Design review of a minibinder against RecX

The target was the regulatory protein RecX from the FCB group.

Target sequence: MHNPKNIPLEEILNKMRKYCAFQERCVSDVKKKIDKFLVSKNDKIQIINSLTIERYIDEERFAISYCQGKFNTKKWGKQKITNELIKKKISRENIETAINSISKIDYIKSLNNLIDFKIKFIKDKDVFKRNGKLARFLLQRGYEFDIIWNQINKNKIKNE

Starting binder sequence: MTERQRRLERLLDAADELHAERGITISPETFKRWAAKINAAADPDEVAEVIEQFRREARRLRAQ

Backbone model:
Amino acid sequence: MHNPKNIPLEEILNKMRKYCAFQERCVSDVKKKIDKFLVSKNDKIQIINSLTIERYIDEERFAISYCQGKFNTKKWGKQKITNELIKKKISRENIETAINSISKIDYIKSLNNLIDFKIKFIKDKDVFKRNGKLARFLLQRGYEFDIIWNQINKNKIKNE
Amino acid sequence: MTERQRRLERLLDAADELHAERGITISPETFKRWAAKINAAADPDEVAEVIEQFRREARRLRAQ
Repeated sequence: MHNPKNIPLEEILNKMRKYCAFQERCVSDVKKKIDKFLVSKNDKIQIINSLTIERYIDEERFAISYCQGKFNTKKWGKQKITNELIKKKISRENIETAINSISKIDYIKSLNNLIDFKIKFIKDKDVFKRNGKLARFLLQRGYEFDIIWNQINKNKIKNE
Repeated sequence: MTERQRRLERLLDAADELHAERGITISPETFKRWAAKINAAADPDEVAEVIEQFRREARRLRAQ
């Protein structure tokens, strides 16, 4: 595909610098943004390389920031964060680094806060039905089954 | 959604059906054992077999 020479490459690069300065961006985000311009494959590679050398793009920094952001603001579990980072084509190594930045204490605390929040909206009085709905809710938010089941069943409410 | 999550959702669905149809309530300990078993399944045929075994065992214990 040919660049129609409507916008100089340096101008596109400057637009990408501003795009990356506004918010942490990964390579895949920047590639999608570049695709709105008619640029050759070689020019796209050059723009990505320049942004990386200049530290506008750092995939490890992005992964950590994304992970912490989603965990702290959306209360996502590690499985959901991992899946979203895979969709963004983040390397396995950078995903592992990001996931490991969440402390175990904070993770369990977030899970318990979600349980306390969600239980208020479950109308079922049957403990089995209630625990099933809690488990589904937490699985969908990306928490691991073993930790979910352990925390749900620590409740002092008797199982029927 | 991961494969492990899909398997657990299927096991939860089976438990809900047993509860709705027969009033069967699966203990937390029993469900945890079957969750481990379904996650250890090697392929989709084995997943389906674990779910059928789960249903059969739950119904058998209710009949006692």

All structures and binding outcomes here were predicted by computer, and none was measured.

Round 1 made Glu9→Asp/Pro28→Asp in the binder's first and second helices. The starting design had no reliable placement on RecX, so neither old residue had known contacts. The pair was predicted to make it bind worse. The variant's placement was also uncertain, leaving no structural explanation, and the starting design remained the incumbent.

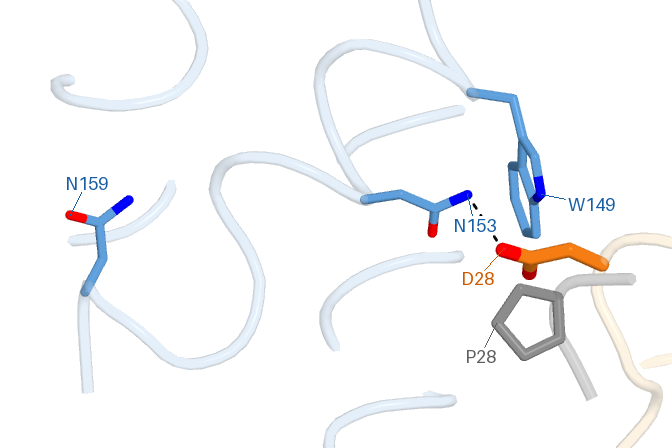
Pro28→Asp with target Trp149, Asn153 and Asn159, showing the old side chain in gray, the new one in orange and target residues in blue. These views use one predicted model apiece and draw its polar contacts as dashes; only those that persist from model to model count as bonds in the text.

Round 2 tried Met1→Asn/His19→Lys, at the binder's N-terminus and in its first helix, again at positions without established partners. The modelled complex seemed more loosely bound. No dependable contacts emerged, and the loss could not be assigned to either change.

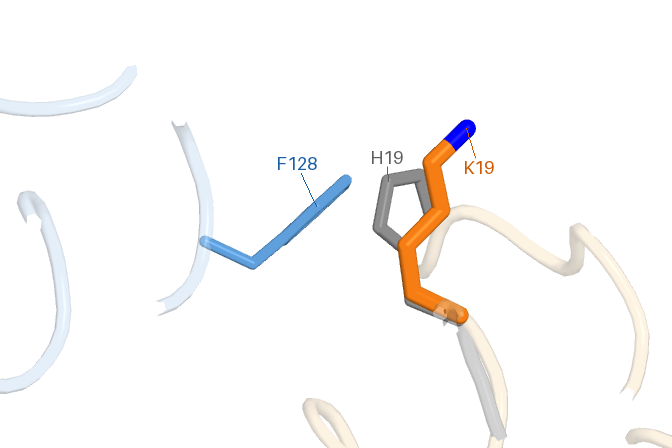
His19→Lys with target Phe128, the old binder superimposed on the new pose.

Round 3 enlarged a small first-helix residue, whose contacts were unknown, with Ala15→Leu. The binder's predicted hold loosened. Leucine may have been too bulky here, though the binding mode was too uncertain to confirm it.

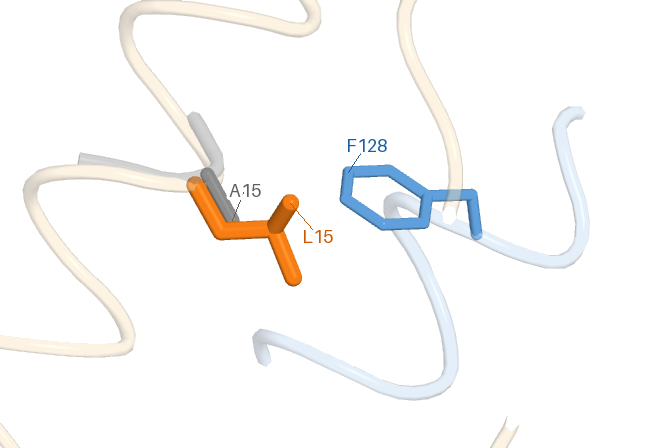
Ala15→Leu with target Phe128.

Round 4 made Leu12→Met, exchanging a branched first-helix side chain with no assignable partner for a more flexible one. The target was predicted to be engaged about as well as by the incumbent. The variant had no settled position either, and it was not kept.

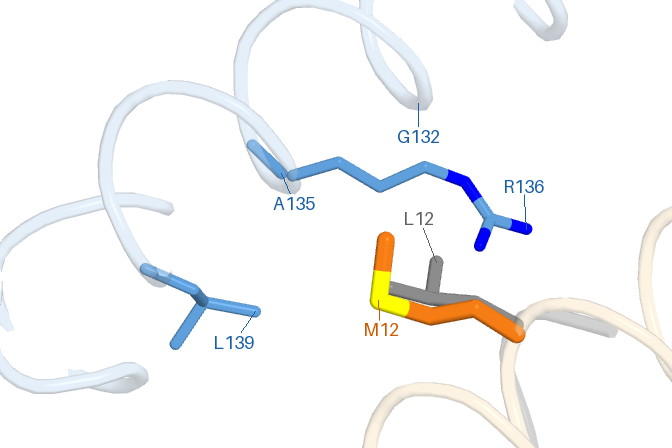
Leu12→Met with target Gly132, Ala135, Arg136 and Leu139.

Round 5 removed a positive charge from the second helix with Lys32→Ile. What the lysine touched could not be determined. Predicted binding was essentially unchanged, and the isoleucine's contacts were equally unclear. The lysine stayed.

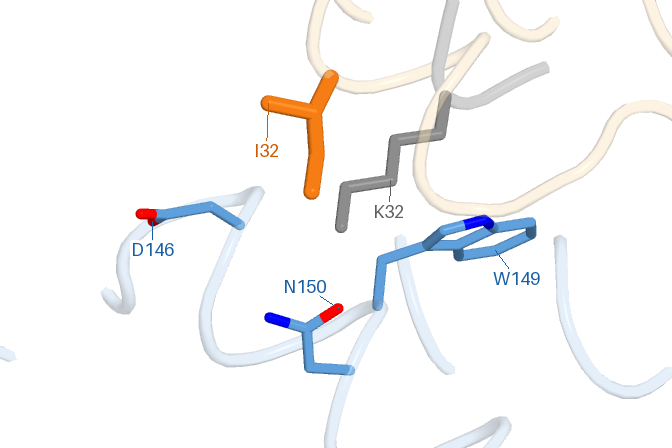
Lys32→Ile with target Asp146, Trp149 and Asn150.

Round 6 altered neighbouring first-helix residues, neither with known contacts, through Leu12→Glu/Asp13→Gln. The computed complex appeared more loosely bound. Replacing a hydrophobic side chain with a charged one may have been costly, but the variant lacked a trustworthy placement and the two effects could not be separated.

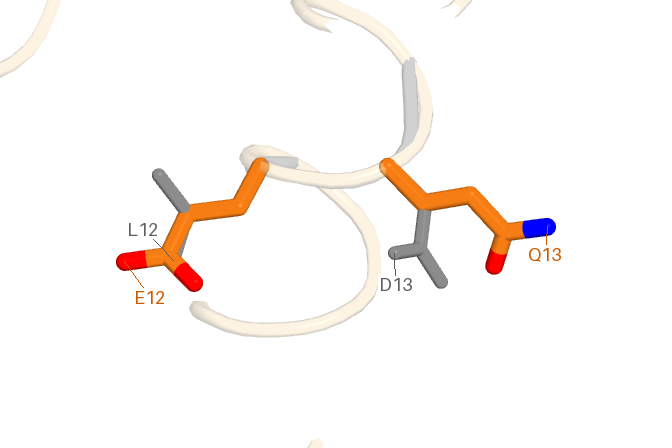
Leu12→Glu/Asp13→Gln with the old binder superimposed on the new pose and no target residue near enough to draw.

Round 7 tried Glu9→Asn, shortening and neutralising a side chain that still had no defined partner. The predicted hold stayed about the same. The binding mode remained unresolved, and the starting design was retained.

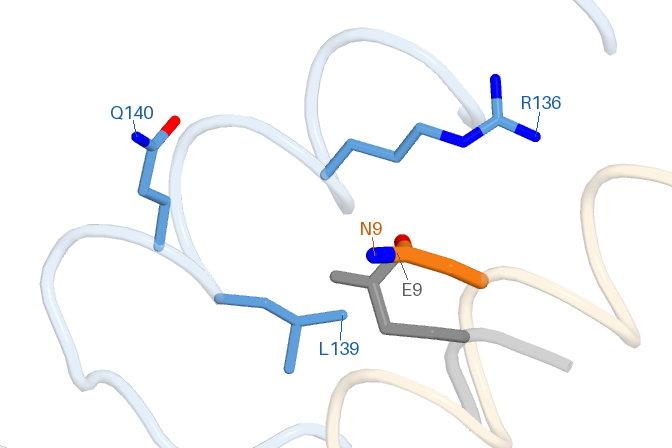
Glu9→Asn with target Arg136, Leu139 and Gln140.

Round 8 combined Ala15→Gly/Thr25→Asn, in the first helix and the loop after it. Neither old residue had contacts that could be trusted. The target was predicted to be engaged far better than by the incumbent, and both changes were carried forward. The binder now had a defined position, in which Gly15 and Asn25 each grazed target Phe128. Such light contacts did not explain so large a gain. Removing the methyl group at position 15 may have let the helix sit closer, which would fit the loss with leucine, but neither change was tested alone.

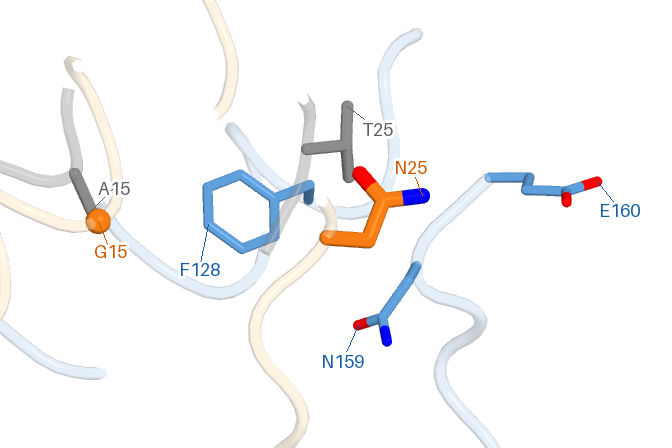
Ala15→Gly/Thr25→Asn with target Phe128, Asn159 and Glu160.

Round 9 made Leu8→Thr/Ile26→Met. In the binder's first helix, Leu8 lay against target Leu139 and Phe145, while Ile26 in the loop rested on target Phe128. The pair was predicted to make binding far worse, and the binder lost its reliable placement. Threonine is smaller and more polar than leucine, and methionine more flexible than isoleucine, so either could have weakened a hydrophobic anchor.

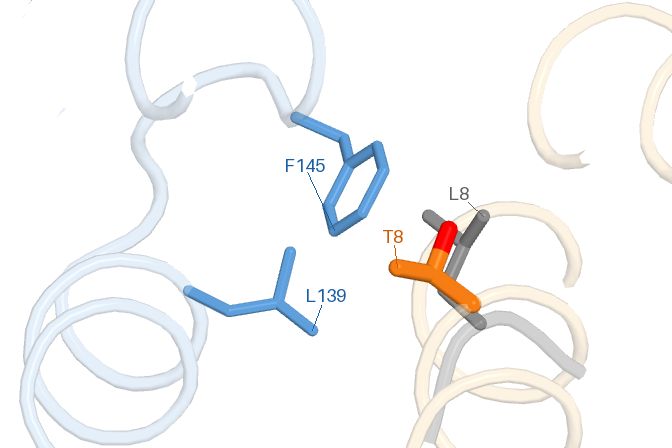
Leu8→Thr with target Leu139 and Phe145.

Round 10 tried Phe31→Met in the second helix, where the binder's ring met target Phe128, Phe145 and Trp149. The modelled complex seemed about as tightly bound, and the change was not adopted. Methionine kept Phe128 and Trp149 but lost Phe145. Binder Leu12 also lost target Phe145 and Trp149, and binder Glu9 lost a hydrogen bond to target Gln140, while the backbone of binder Pro28 gained one to Trp149. This aromatic patch apparently accepted a flexible hydrophobic side chain, with the new bond perhaps offsetting some of the losses.

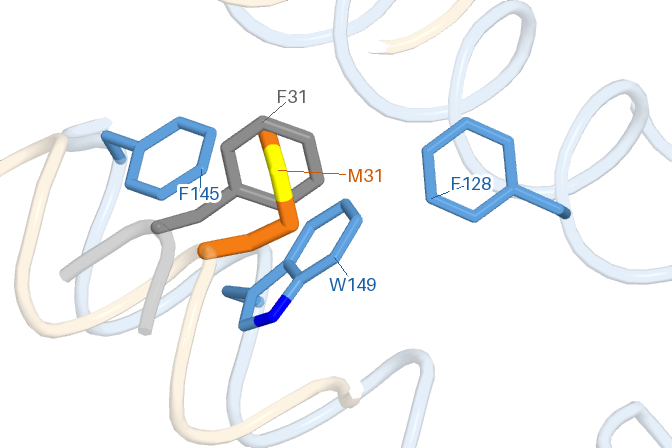
Phe31→Met with target Phe128, Phe145 and Trp149.

Round 11 applied Lys32→Ile to the incumbent from round 8. The lysine lay against target Asp146 and Trp149 and hydrogen-bonded to target Asn150. The predicted hold tightened, and isoleucine was carried forward. It kept both packing partners and gave up the Asn150 bond, while binder Gln5 gained a hydrogen bond to the backbone of target Leu139. A compact hydrophobic group probably suited the tryptophan better than a flexible charged one. The same change had made no clear difference in round 5, plausibly because that binder had no settled position from which to exploit it.

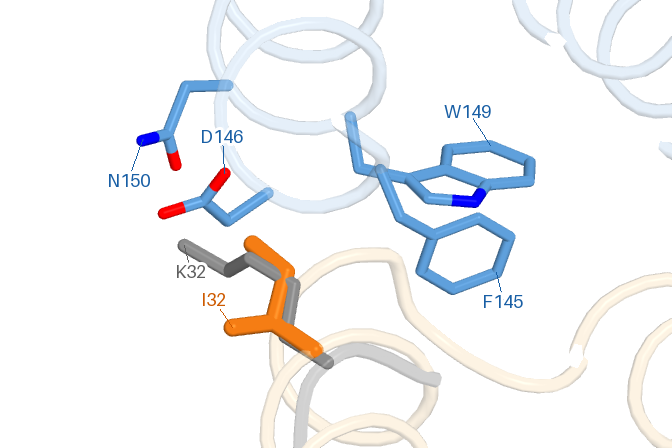
Lys32→Ile with target Phe145, Asp146, Trp149 and Asn150.

Round 12 made Leu12→Met/Ile32→Lys. Binder Leu12 was nestled against target Arg136, Phe145 and Trp149, and binder Ile32 against target Asp146 and Trp149. The target was predicted to be engaged far worse than by the incumbent. Lys32 kept its packing and recovered the Asn150 bond. Met12 retained Arg136 and Phe145 and added a backbone hydrogen bond with Arg136, but lost Trp149. Restoring lysine undid only a moderate gain, so methionine probably contributed to this large loss. Its neutral result in round 4 had come without a defined interface to disturb.

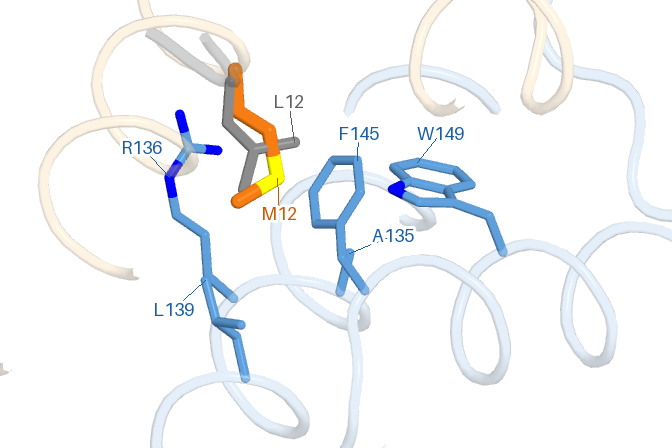
Leu12→Met with target Ala135, Arg136, Leu139, Phe145 and Trp149.

Round 13 tried Asp16→Tyr in the first helix, where the binder's aspartate formed a salt bridge with target Arg136. The change was predicted to make it bind worse. Tyrosine leaned on target Lys129 instead, and that packing apparently did not make up for the lost charge pair.

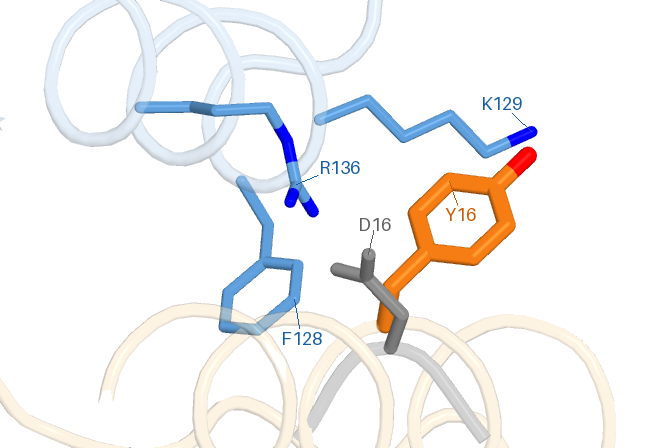
Asp16→Tyr with target Phe128, Lys129 and Arg136.

Round 14 replaced the same salt-bridging aspartate through Asp16→His. The computed complex seemed far more loosely bound, and the binder's position became uncertain. Like tyrosine, histidine offered the target's arginine no negative charge. Together the two rounds suggested that a small acidic side chain mattered here, although the contacts did not show why histidine cost more.

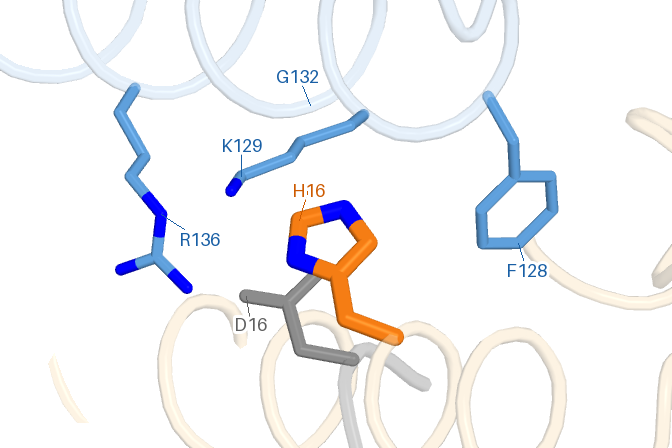
Asp16→His with target Phe128, Lys129, Gly132 and Arg136.

Round 15 reversed a first-helix charge with Glu9→Lys. In the incumbent, the glutamate only brushed target Arg136, Leu139 and Gln140. The predicted hold was essentially unchanged, and glutamate stayed. Lysine made similarly faint contact with Arg136 and Leu139. Position 9 probably lay at the rim of the site, where charge mattered little, in keeping with the neutral result for asparagine.

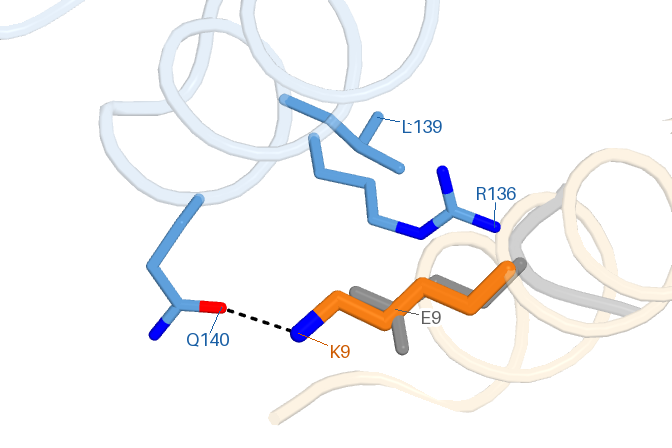
Glu9→Lys with target Arg136, Leu139 and Gln140.

Round 16 made Glu9→Met/Asn25→Trp. Binder Glu9 had the same light contacts, and Asn25 in the loop now rested against target Phe128. The target was predicted to be engaged worse than by the incumbent. Yet Met9 packed more fully against Arg136, Leu139 and Gln140, and Trp25 covered target Val127 as well as Phe128. The added contacts did not explain the loss. The tolerance of position 9 hinted that tryptophan was responsible, but no variant isolated it.

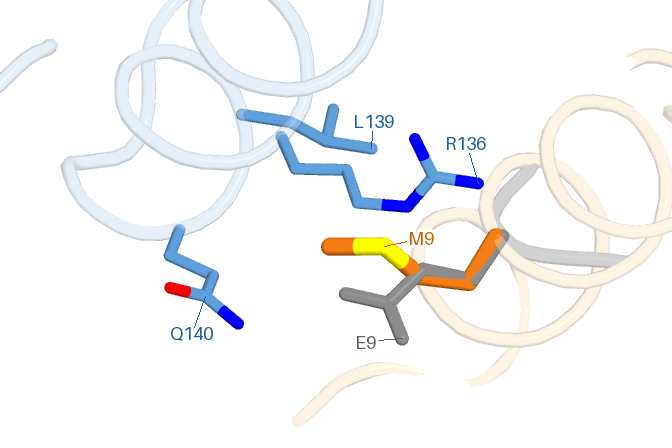
Glu9→Met with target Arg136, Leu139 and Gln140.

Round 17 combined Phe31→Tyr/Ala35→Gly in the second helix. Binder Phe31 sat among target Phe128, Phe145 and Trp149, and binder Ala35 pressed on Phe145. The pair was predicted to improve binding, and both changes were kept. Tyrosine preserved all three aromatic contacts, while glycine only skimmed Phe145. The contacts alone did not account for the gain. Losing the methyl group may have let the ring settle more comfortably, but neither change could be credited separately.

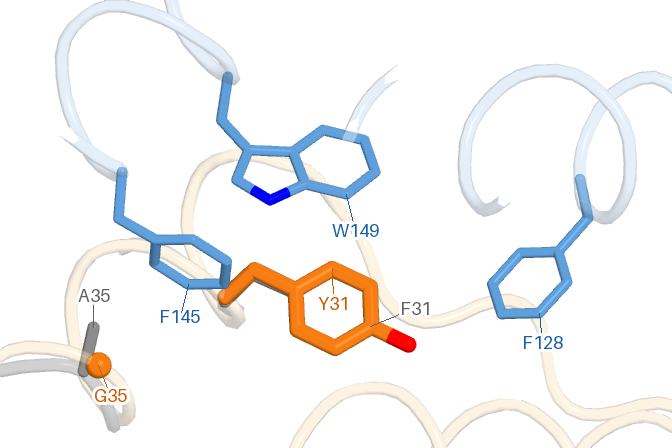
Phe31→Tyr/Ala35→Gly with target Phe128, Phe145 and Trp149.

The round 17 design was the best overall, carrying Ala15→Gly/Thr25→Asn/Phe31→Tyr/Lys32→Ile/Ala35→Gly. It was predicted to bind far better than the starting design, with a confidently modelled interface.

Final binder sequence: MTERQRRLERLLDAGDELHAERGINISPETYIRWGAKINAAADPDEVAEVIEQFRREARRLRAQ

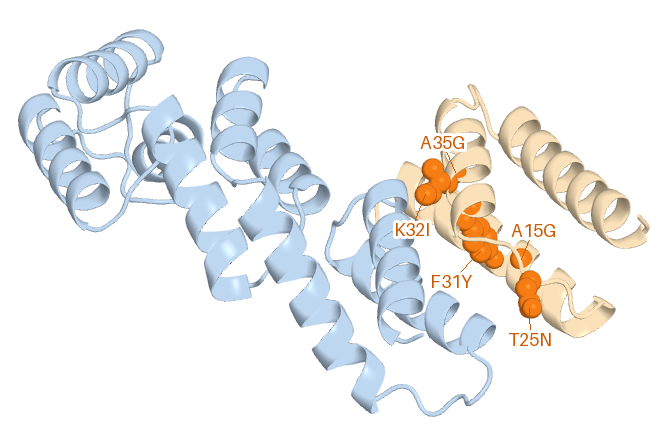
The whole final complex, with the target in pale blue, the binder in pale orange and side chains that differ from the start as orange spheres.

The predictions favored a binder that covered the target's Phe128, Leu139, Phe145 and Trp149 with well-fitted hydrophobic side chains. Binder Leu8 met Leu139 and Phe145, Leu11 met Phe145, and Leu12 spanned Phe145, Trp149 and the target's Arg136. Binder Ile26 covered Phe128, Pro28 and Ile32 lay against Trp149, and Tyr31 reached all three aromatic rings. Position 31 also tolerated methionine, while position 32 preferred isoleucine to lysine once the binder was seated.

Around that core, the predictions favored acidic side chains facing target Arg136, which formed salt bridges with binder Asp13 and Asp16. The evidence was strongest for Asp16. The final model also had hydrogen bonds from binder Gln5 to the backbone of target Leu139, Glu9 to target Gln140, His19 to target Asp126 and Glu29 to target Asn153. Their individual worth was not established, and position 9 accepted either charge.

The favored design had glycine at binder positions 15 and 35, beside target Phe128 and Phe145, and asparagine at 25, although each arrived as part of a pair. The predictions argued against leucine at 15 and against trading Asp16 for a ring. Less directly, they also disfavored replacing Leu12, disturbing Leu8 and Ile26 together, and adding bulk at the rim merely to gain contact.